# Side-chain replacements in a minibinder against RecX

The binding site on the regulatory protein RecX from Pseudomonadota poses a problem of mixed chemistry. Leucine and phenylalanine side chains lie among lysines, arginines and glutamates, so a binder must cover nonpolar surface while leaving the neighbouring charges paired or solvated. The variants compared here derive from a helical minibinder of 63 residues. All structures and outcomes are computed, and however reasonable they seem, none has been measured.

Target sequence: MKFEANEVKAPRSEAPARAPRPGLSLKGRALRYLSAREHSRAELMTKLLPHARAAGDDEQAVARVLDELAAKGFISEARVAESVLHRRAGRLGNARVLQELRAKGLPDDIVREAAEQLQATEEARAYAVWARKFGRPPADAAERARQMRFMASRGFSGASVQRVMRRARDEAQPGNAPSAVSSQDEFGDD

Starting binder sequence: MKVDLRLLRTALLILFGYYAKKFGYSEKWVHRQVKKTMKAYKSGKMTAVQVIELIVDLFDAIQ

The two are predicted to dock like this:
């Protein structure tokens, strides 16, 4: 009796329920990570290496899996950068976004290209974040310091935040306001 | 386990595409399989674990 181990059949999506599996291979684990979001090669190496070592495999075994995935288009450093920009740039300043890109181990040329794209939009993004969080100019120096600290903690440059604060103050002045909002209760006692 | 639907669809298109090329199925067949699989996952007929197992099986089948 011959076992035909090399015969390839239709995908199991149309087959009976699959038998339980004892655990995911390195490839299965990698594809599970990639199903949730884009991952850099460096991220996948870091996540997979402990599992490989527990199974008695080495870094080269992980590298071979990652090479296969890259060859099929599942790994792309450019797509990782694009994904980070899409998720983060509307909420964070350039310093925090670039920090995340570097932490993912992306090549310098990809990080540099992302930095150039981010530079063009930081002030507009800072204004949007400020408007959403505060929406009005600070009433005193203590509030201004709080607003500045918040914006800095989100990674916005001091220059961008200063321009945002200047714009917010200019727009709040009566002659520059987008709408004529005034209080009828202003008191002229004497 | 969290699965991004856009990434899942892309993964299925890639893998069913390679599978179809290797075993002689049409592009129309590929899109049917992707649509069927996405519908099964969205409706709960397939769990996230079952979908990942399918993806691994397809990847192994195409070498």
């Amino acid at each position: 009796m011959k076992f035909e181990a090399n015969e390839v059949k239709a995908p199991r999506s149309e087959a009976p329920a699959r038998a339980p599996r004892p655990g995911l291979s390195l490839k299965g684990r990698a594809l599970r990570y990639l199903s949730a979001r884009e991952h850099s090669r460096a991220e996948l190496m870091t996540k997979l290496l402990p599992h490989a070592r527990a199974a008695g495999d080495d870094e080269q075994a992980v590298a071979r899996v990652l090479d296969e995935l890259a060859a099929k288009g599942f790994i792309s450093e450019a797509r990782v950068a694009e994904s980070v920009l899409h998720r983060r740039a509307g909420r964070l300043g350039n310093a925090r976004v670039l920090q995340e890109l570097r932490a993912k181990g992306l090549p310098d040329d990809i990080v540099r290209e992302a930095a150039e794209q981010l530079q063009a939009t930081e002030e507009a993004r800072a204004y949007a974040v400020w408007a959403r969080k505060f929406g009005r100019p600070p009433a005193d120096a203590a509030e201004r310091a709080r607003q500045m600290r918040f914006m800095a903690s989100r990674g916005f440059s001091g220059a961008s935040v200063q321009r945002v604060m200047r714009r917010a103050r200019d727009e709040a002045q009566p002659g520059n306001a987008p709408s004529a909002v005034s209080s009828q209760d202003e008191f002229g006692d004497d | 386990m969290k699965v991004d639907l856009r990434l899942l669809r892309t993964a299925l298109l890639i893998l069913f595409g390679y599978y179809a090329k290797k075993f002689g199925y049409s592009e129309k067949w590929v899109h049917r399989q992707v649509k069927k699989t996405m519908k099964a996952y969205k409706s709960g007929k397939m769990t996230a674990v079952q979908v990942i197992e399918l993806i691994v099986d397809l990847f192994d089948a195409i070498q």

In the starting model, binder helix 1 sets Ala11, Ile14 and Leu15 against target Phe74. From helix 3, Phe59 lies among target Lys27, Leu31, Glu68, Leu69, Lys72 and Phe74, while Asp60 forms a salt bridge with target Lys27. Every replacement is made in the binder, and each mutant is built on and compared with the reference, meaning the best design so far.

## F59L

The F59L mutant ranks far lower than the starting design. Leucine keeps the hydrophobic character of binder Phe59 but lacks the broad ring that spans the surface from target Lys27 to Phe74. The mutant cannot be placed reliably on the target, which suggests that the starting interface depends on that ring.

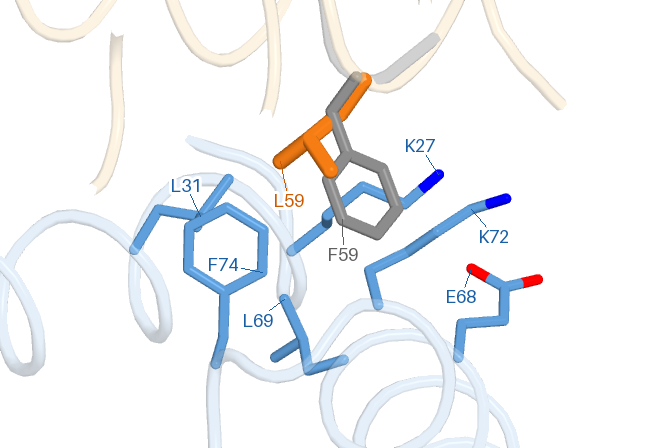
F59L laid onto the reference pose, with the old side chain in gray, the new one in orange and target Lys27, Leu31, Glu68, Leu69, Lys72 and Phe74 in blue. These views use one predicted model apiece and draw its polar contacts as dashes; the description keeps to bonds found in a majority of the models.

## L7F/L54G/L58M

Together, L7F/L54G/L58M underperform in silico. Binder residue 7 keeps target Ser35 and exchanges Arg37 for Leu34, while residues 54 and 58 lose touch with target Pro11. The binder moves, separating its Ile55 from target Leu31 and bringing its Asp60 near the like charge of target Glu68. Glycine may also destabilize helix 3, but the effects cannot be separated.

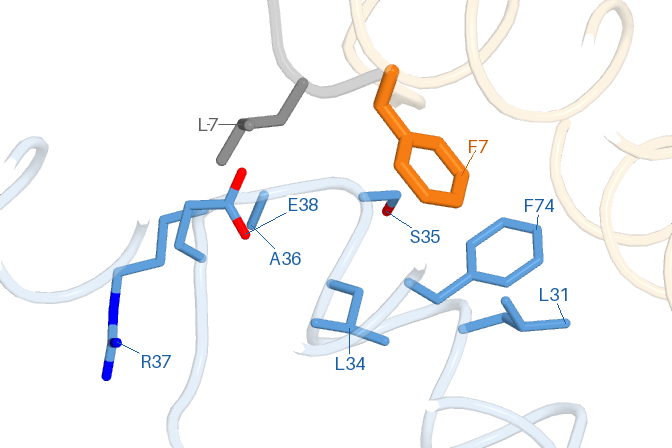
L7F beside target Leu34, Ser35, Arg37 and Phe74.

## F59Q/Q63Y

With F59Q/Q63Y, the design ranks far lower, and no dependable binding geometry emerges. Glutamine puts a polar amide where binder Phe59 met the target's leucines and Phe74. Binder Gln63 only grazed target Lys72, so the lost ring is the likelier cause.

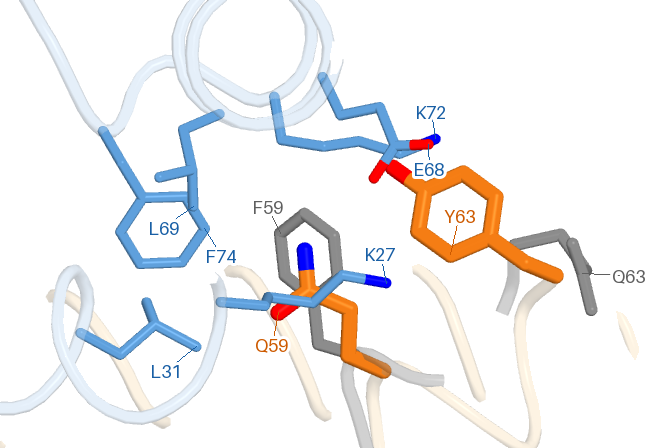
F59Q/Q63Y laid onto the reference pose near target Lys27, Leu31, Lys72 and Phe74.

## L15R/D60E

The L15R/D60E mutant underperforms by a wide margin in silico, and its position on the target is uncertain. Arginine introduces a charge where binder Leu15 rested on target Phe74, and glutamate lengthens the acid that paired with target Lys27. Either the cost of burying charge or a misaligned salt bridge could be responsible.

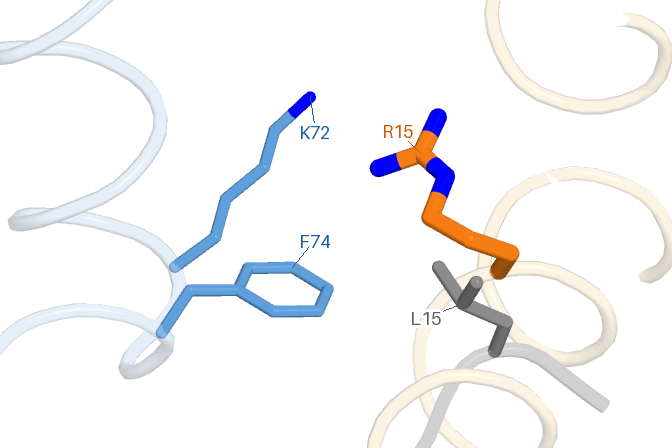
L15R beside target Lys72 and Phe74.

## Q33N/F59L

Q33N/F59L ranks far below the reference, again without a well-defined complex. Binder Gln33, in helix 2, has no stable contact with the target. The result mirrors F59L alone, so removal of the ring seems sufficient to explain it.

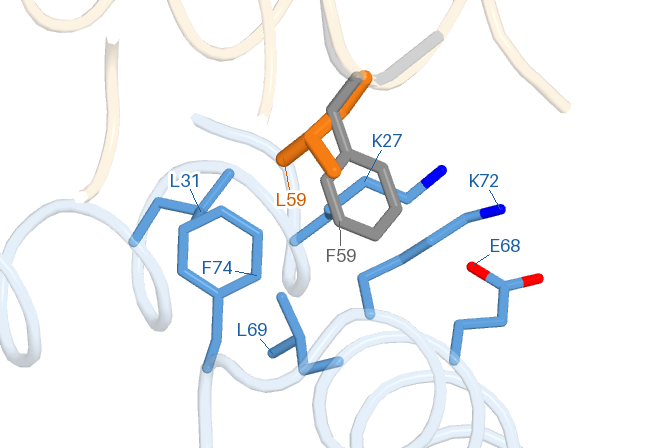
F59L laid onto the reference pose among target Lys27, Leu31, Leu69 and Phe74.

## Y19F/F59Q

The pair Y19F/F59Q ranks much lower and yields no trustworthy pose. Binder Tyr19, which lay against target Pro11, loses only its hydroxyl, whereas residue 59 turns from aromatic to polar. The latter change probably dominates, although this mutant does not isolate it.

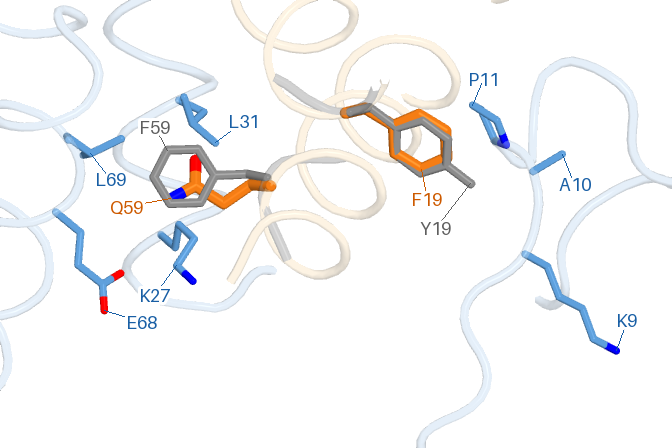
Y19F/F59Q laid onto the reference pose near target Pro11, Lys27, Leu31 and Leu69.

## Y19H/Q33R

In silico, Y19H/Q33R underperforms the reference. The pose changes, and the smaller, more polar histidine does not maintain the contact of binder Tyr19 with target Pro11. Binder residue 33 has no lasting partner before or after, so the lost packing is a plausible cause. The starting design remains the reference.

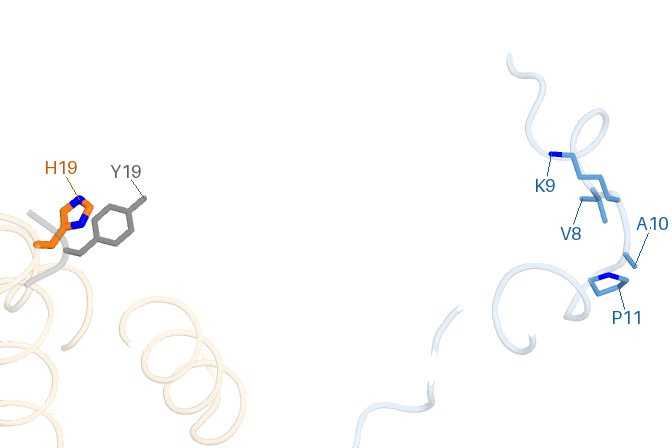
Y19H beside target Val8, Lys9, Ala10 and Pro11.

## V49D/E53Q

The V49D/E53Q mutant ranks higher and becomes the reference. In binder helix 3, Glu53 lay against target Arg21, whereas Gln53 just brushes target Leu24. Residue 49 makes no persistent contact as either valine or aspartate, and a shift in pose brings binder Trp29 onto target Val8. Relocating a negative charge may suit this basic surface, but the contacts do not clearly explain the gain.

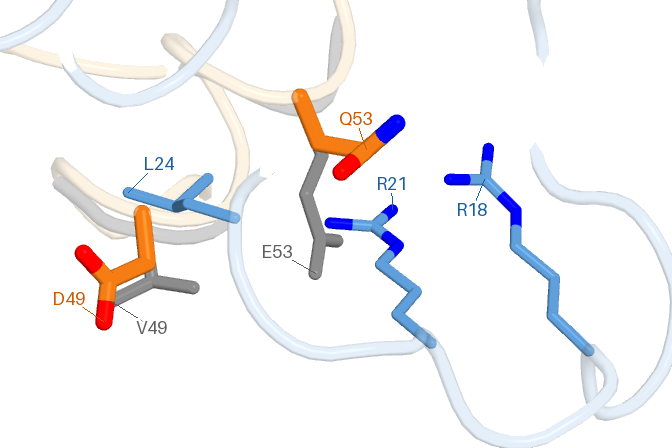
V49D/E53Q with target Arg18, Arg21 and Leu24.

## L7F

On its own, L7F outperforms the reference in silico and is carried forward. Binder Leu7 touched target Ser35 and Arg37, while the larger ring reaches Leu34, Ser35 and Phe74. As the binder resettles, its Ile52 gains target Gly28 and Leu31, its Phe59 regains Leu31, and its Trp29 leaves target Val8. Fuller nonpolar packing probably accounts for the gain. The earlier loss with L7F/L54G/L58M may therefore reflect the companion replacements or the different background.

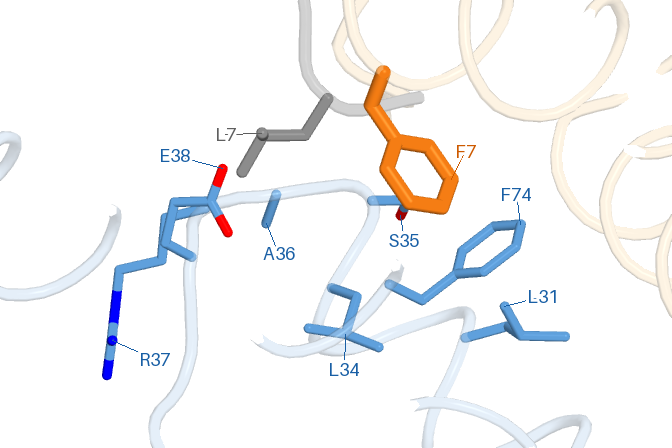
L7F with target Leu31, Leu34, Ser35, Arg37 and Phe74.

## Q53E/F59L

Q53E/F59L ranks about level with the reference. Binder Leu59 retains only target Lys27 and Lys72 from the ring's partners, and binder Ile14 leaves target Phe74. In the altered pose, however, binder Glu53 meets target Leu24, binder Tyr25 meets target Ala5, and binder Met1 touches target Ala36 and makes a backbone hydrogen bond to Arg32. These additions may offset the smaller side chain, whose cost appears to depend on context.

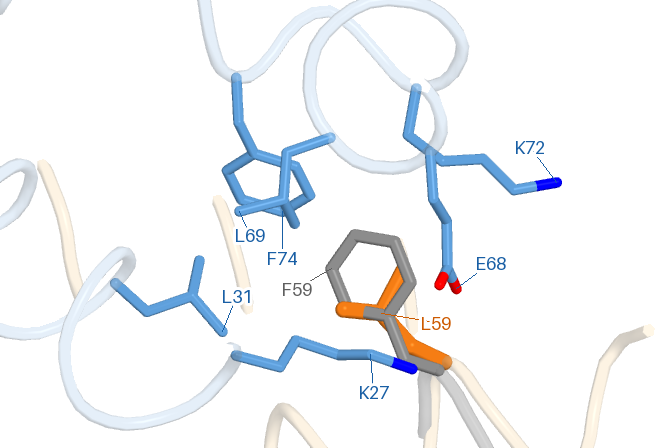
F59L among target Lys27, Leu31, Lys72 and Phe74.

## F7W/L54K/F59L

The replacements F7W/L54K/F59L leave the ranking essentially unchanged and are not retained. Binder Trp7 adds target Leu31 to the partners of Phe7, and binder Met1 again makes a backbone hydrogen bond to target Arg32. Conversely, Lys54 largely gives up the leucine's packing against target Phe3 and Val8, and Leu59 reaches only target Lys72 and Phe74, which lose binder Tyr18 and Ile14, respectively. Gains and losses seem to cancel.

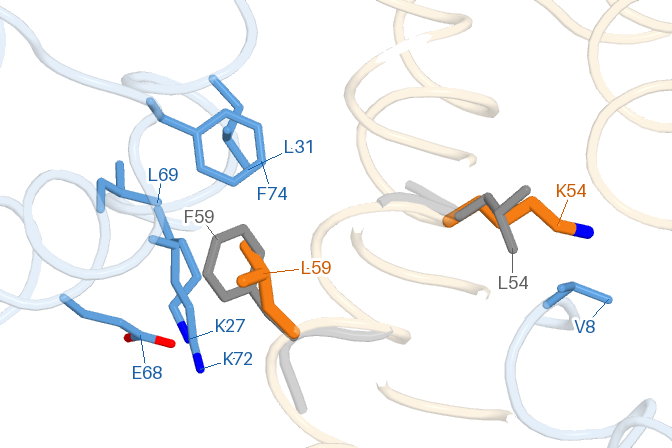
L54K/F59L with target Val8, Leu31, Lys72 and Phe74.

## I52E/D60E

With I52E/D60E, the design ranks far lower. Binder residue 52 trades packing against target Gly28 and Leu31 for a salt bridge with Arg32, while Glu60 fails to keep the aspartate's bridge to target Lys27. The new ion pair apparently cannot repay these losses. Both mutants containing D60E so far fare badly, but neither tests it alone.

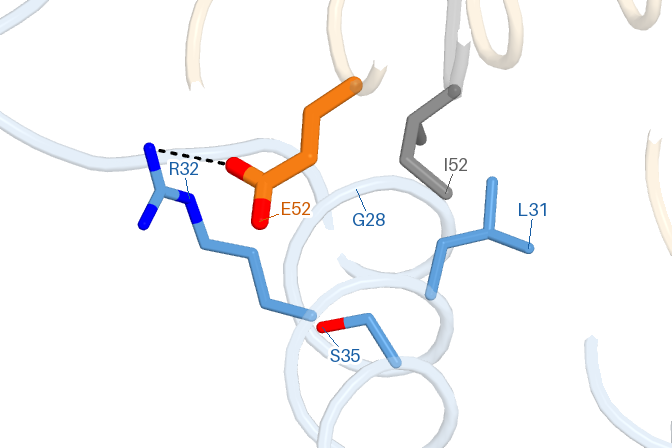
I52E beside target Gly28, Leu31, Arg32 and Ser35.

## F7L/T10R/F59L

The F7L/T10R/F59L mutant outperforms the reference in silico and takes its place. Binder Thr10 had no regular partner, whereas Arg10 forms a salt bridge with target Glu38 and lies against target Arg79, despite their like charges. Leu7 returns to target Ser35 and Arg37, and Leu59 keeps only target Lys72 and Phe74.

In the adjusted pose, binder Met1 gains target Tyr33 and Ala36, binder Ile55 gains target Phe74 as Leu15 withdraws from it, and binder Val3 leaves target Ser35. The new bridge may supply an anchor that makes both rings dispensable, although the improvement belongs to the combination.

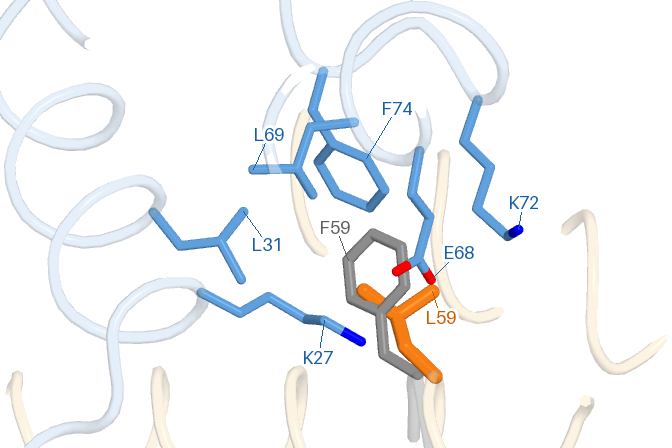
F59L with target Lys27, Leu31, Glu68, Leu69, Lys72 and Phe74.

## M1I

M1I ranks on a par with the reference, which stays in place. At the binder's N-terminus, the shorter, branched isoleucine keeps target Arg32 and Ala36 but misses Tyr33. Elsewhere, binder Phe16 and Trp29 meet target Phe3, and binder Tyr19 meets the target's own Met1, without evident net benefit.

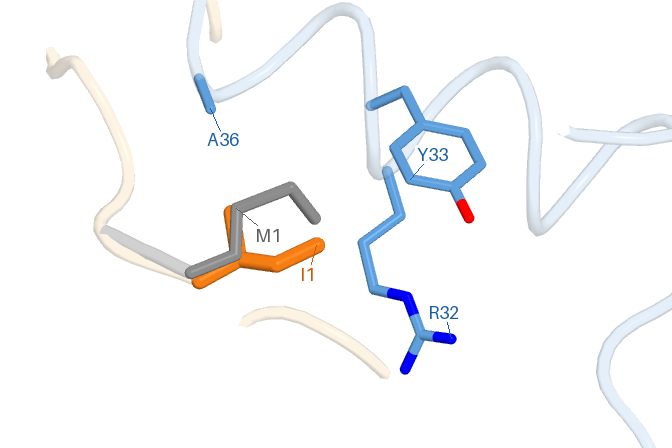
M1I near target Arg32, Tyr33 and Ala36, with the old binder laid onto the new pose.

## D4M/I55V

The pair D4M/I55V underperforms heavily in silico. Binder Asp4 shared a backbone hydrogen bond with target Ser35, whereas Met4 merely rests against it. Val55 keeps target Leu31 but falls short of Phe74. Binder Met1 also loses target Arg32, Tyr33 and Ala36, and new contacts from binder Leu8, Leu15 and Leu59 do not compensate. A displaced N-terminal loop and thinner central packing may both contribute.

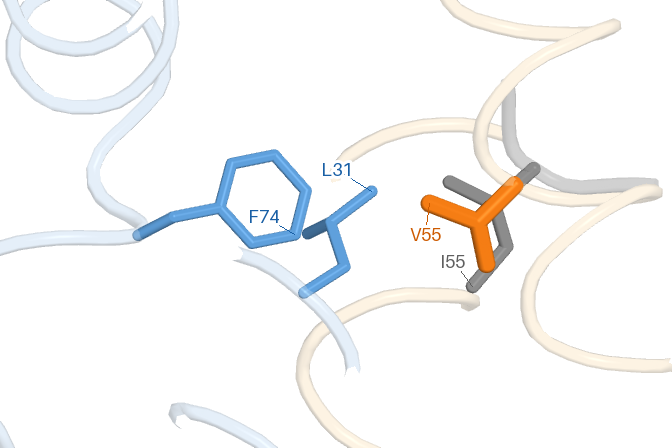
I55V near target Leu31 and Phe74, with the old binder laid onto the new pose.

## K2M/I14K/I52L

K2M/I14K/I52L ranks far below the reference. Binder residue 2 stays marginal, but Lys14 lies against target Gly73 instead of Phe74, and Leu52 keeps target Leu31 and Arg32 while losing Gly28. In the shifted complex, binder Leu15 takes over from Ile55 on target Phe74, binder Leu59 gains target Lys27, and binder Met1 loses target Tyr33 and Ala36. A charge beside the nonpolar patch is a likely liability, though altered branching at residue 52 could also matter.

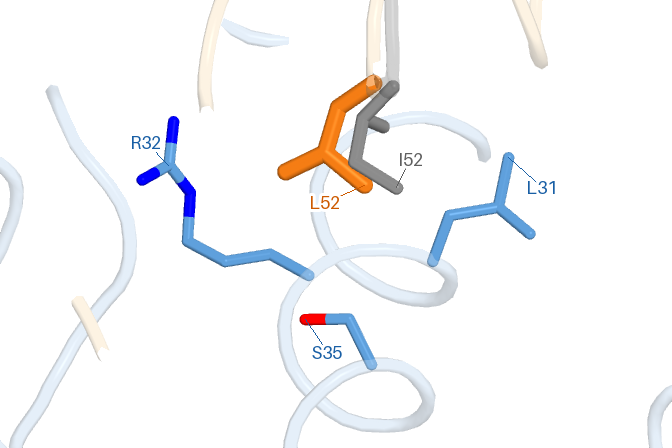
I52L near target Leu31, Arg32 and Ser35, with the old binder laid onto the new pose.

## K2M/L15Y

The K2M/L15Y mutant ranks lower. Binder residue 2 loses a glancing contact with target Ser35 and still skims Ala36, while Tyr15, like the leucine, scarcely reaches target Phe74. The pose moves, and binder Tyr19 gains packing and a hydrogen bond to the backbone of target Phe3. These contacts offer no clear reason for the decline.

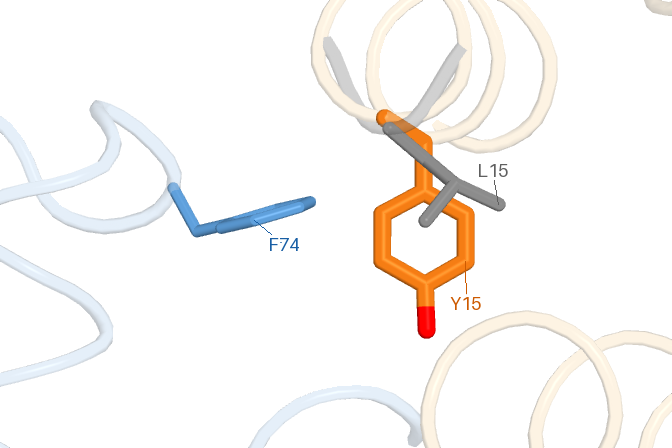
L15Y near target Phe74, with the old binder laid onto the new pose.

## T10R/V49D/E53Q/F59L and the preferences of the site

The best design overall carries T10R/V49D/E53Q/F59L, with residue 7 restored to leucine. It ranks far higher than the start, and its interface is predicted with confidence.

Final binder sequence: MKVDLRLLRRALLILFGYYAKKFGYSEKWVHRQVKKTMKAYKSGKMTADQVIQLIVDLLDAIQ

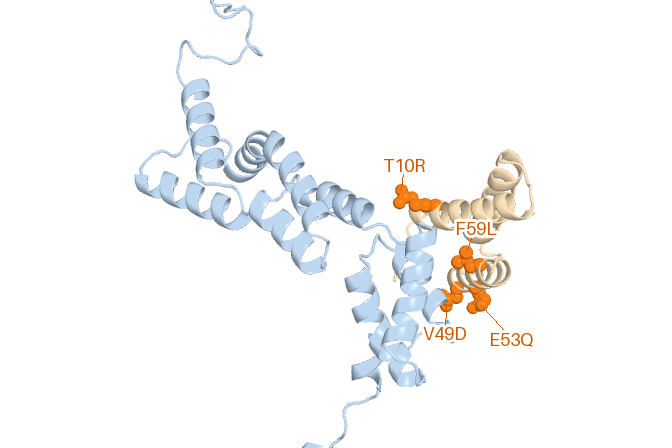
The final complex, with the target in pale blue, the binder in pale orange and the T10R/V49D/E53Q/F59L side chains as orange spheres.

The predictions favor a nonpolar centre in which binder Ala11, Ile14, Ile52, Ile55 and Leu59 cover target Leu31 and Phe74, flanked by binder Tyr18 and Val56 against target Lys72 and Lys27. Position 59 calls for a hydrophobic side chain: phenylalanine in the starting background, with leucine accommodated alongside the later replacements. Position 7 likewise takes leucine or an aromatic residue according to context.

Around this centre, the favored design pairs binder Arg10 with target Glu38, binder Asp49 with target Arg32, and binder Asp60 with target Lys27. Its N-terminal loop contributes a hydrophobic first residue and the backbone hydrogen bond from Asp4 to target Ser35.

The predictions disfavor charge at binder positions 14, 15 and 52, glutamine at 59, histidine at 19, glycine at 54, a shorter side chain at 55, a longer acid at 60 and methionine at 4. Because these were all tested in combinations, each warning is tentative, but together they favor keeping the central packing nonpolar and placing complementary charges at its edge.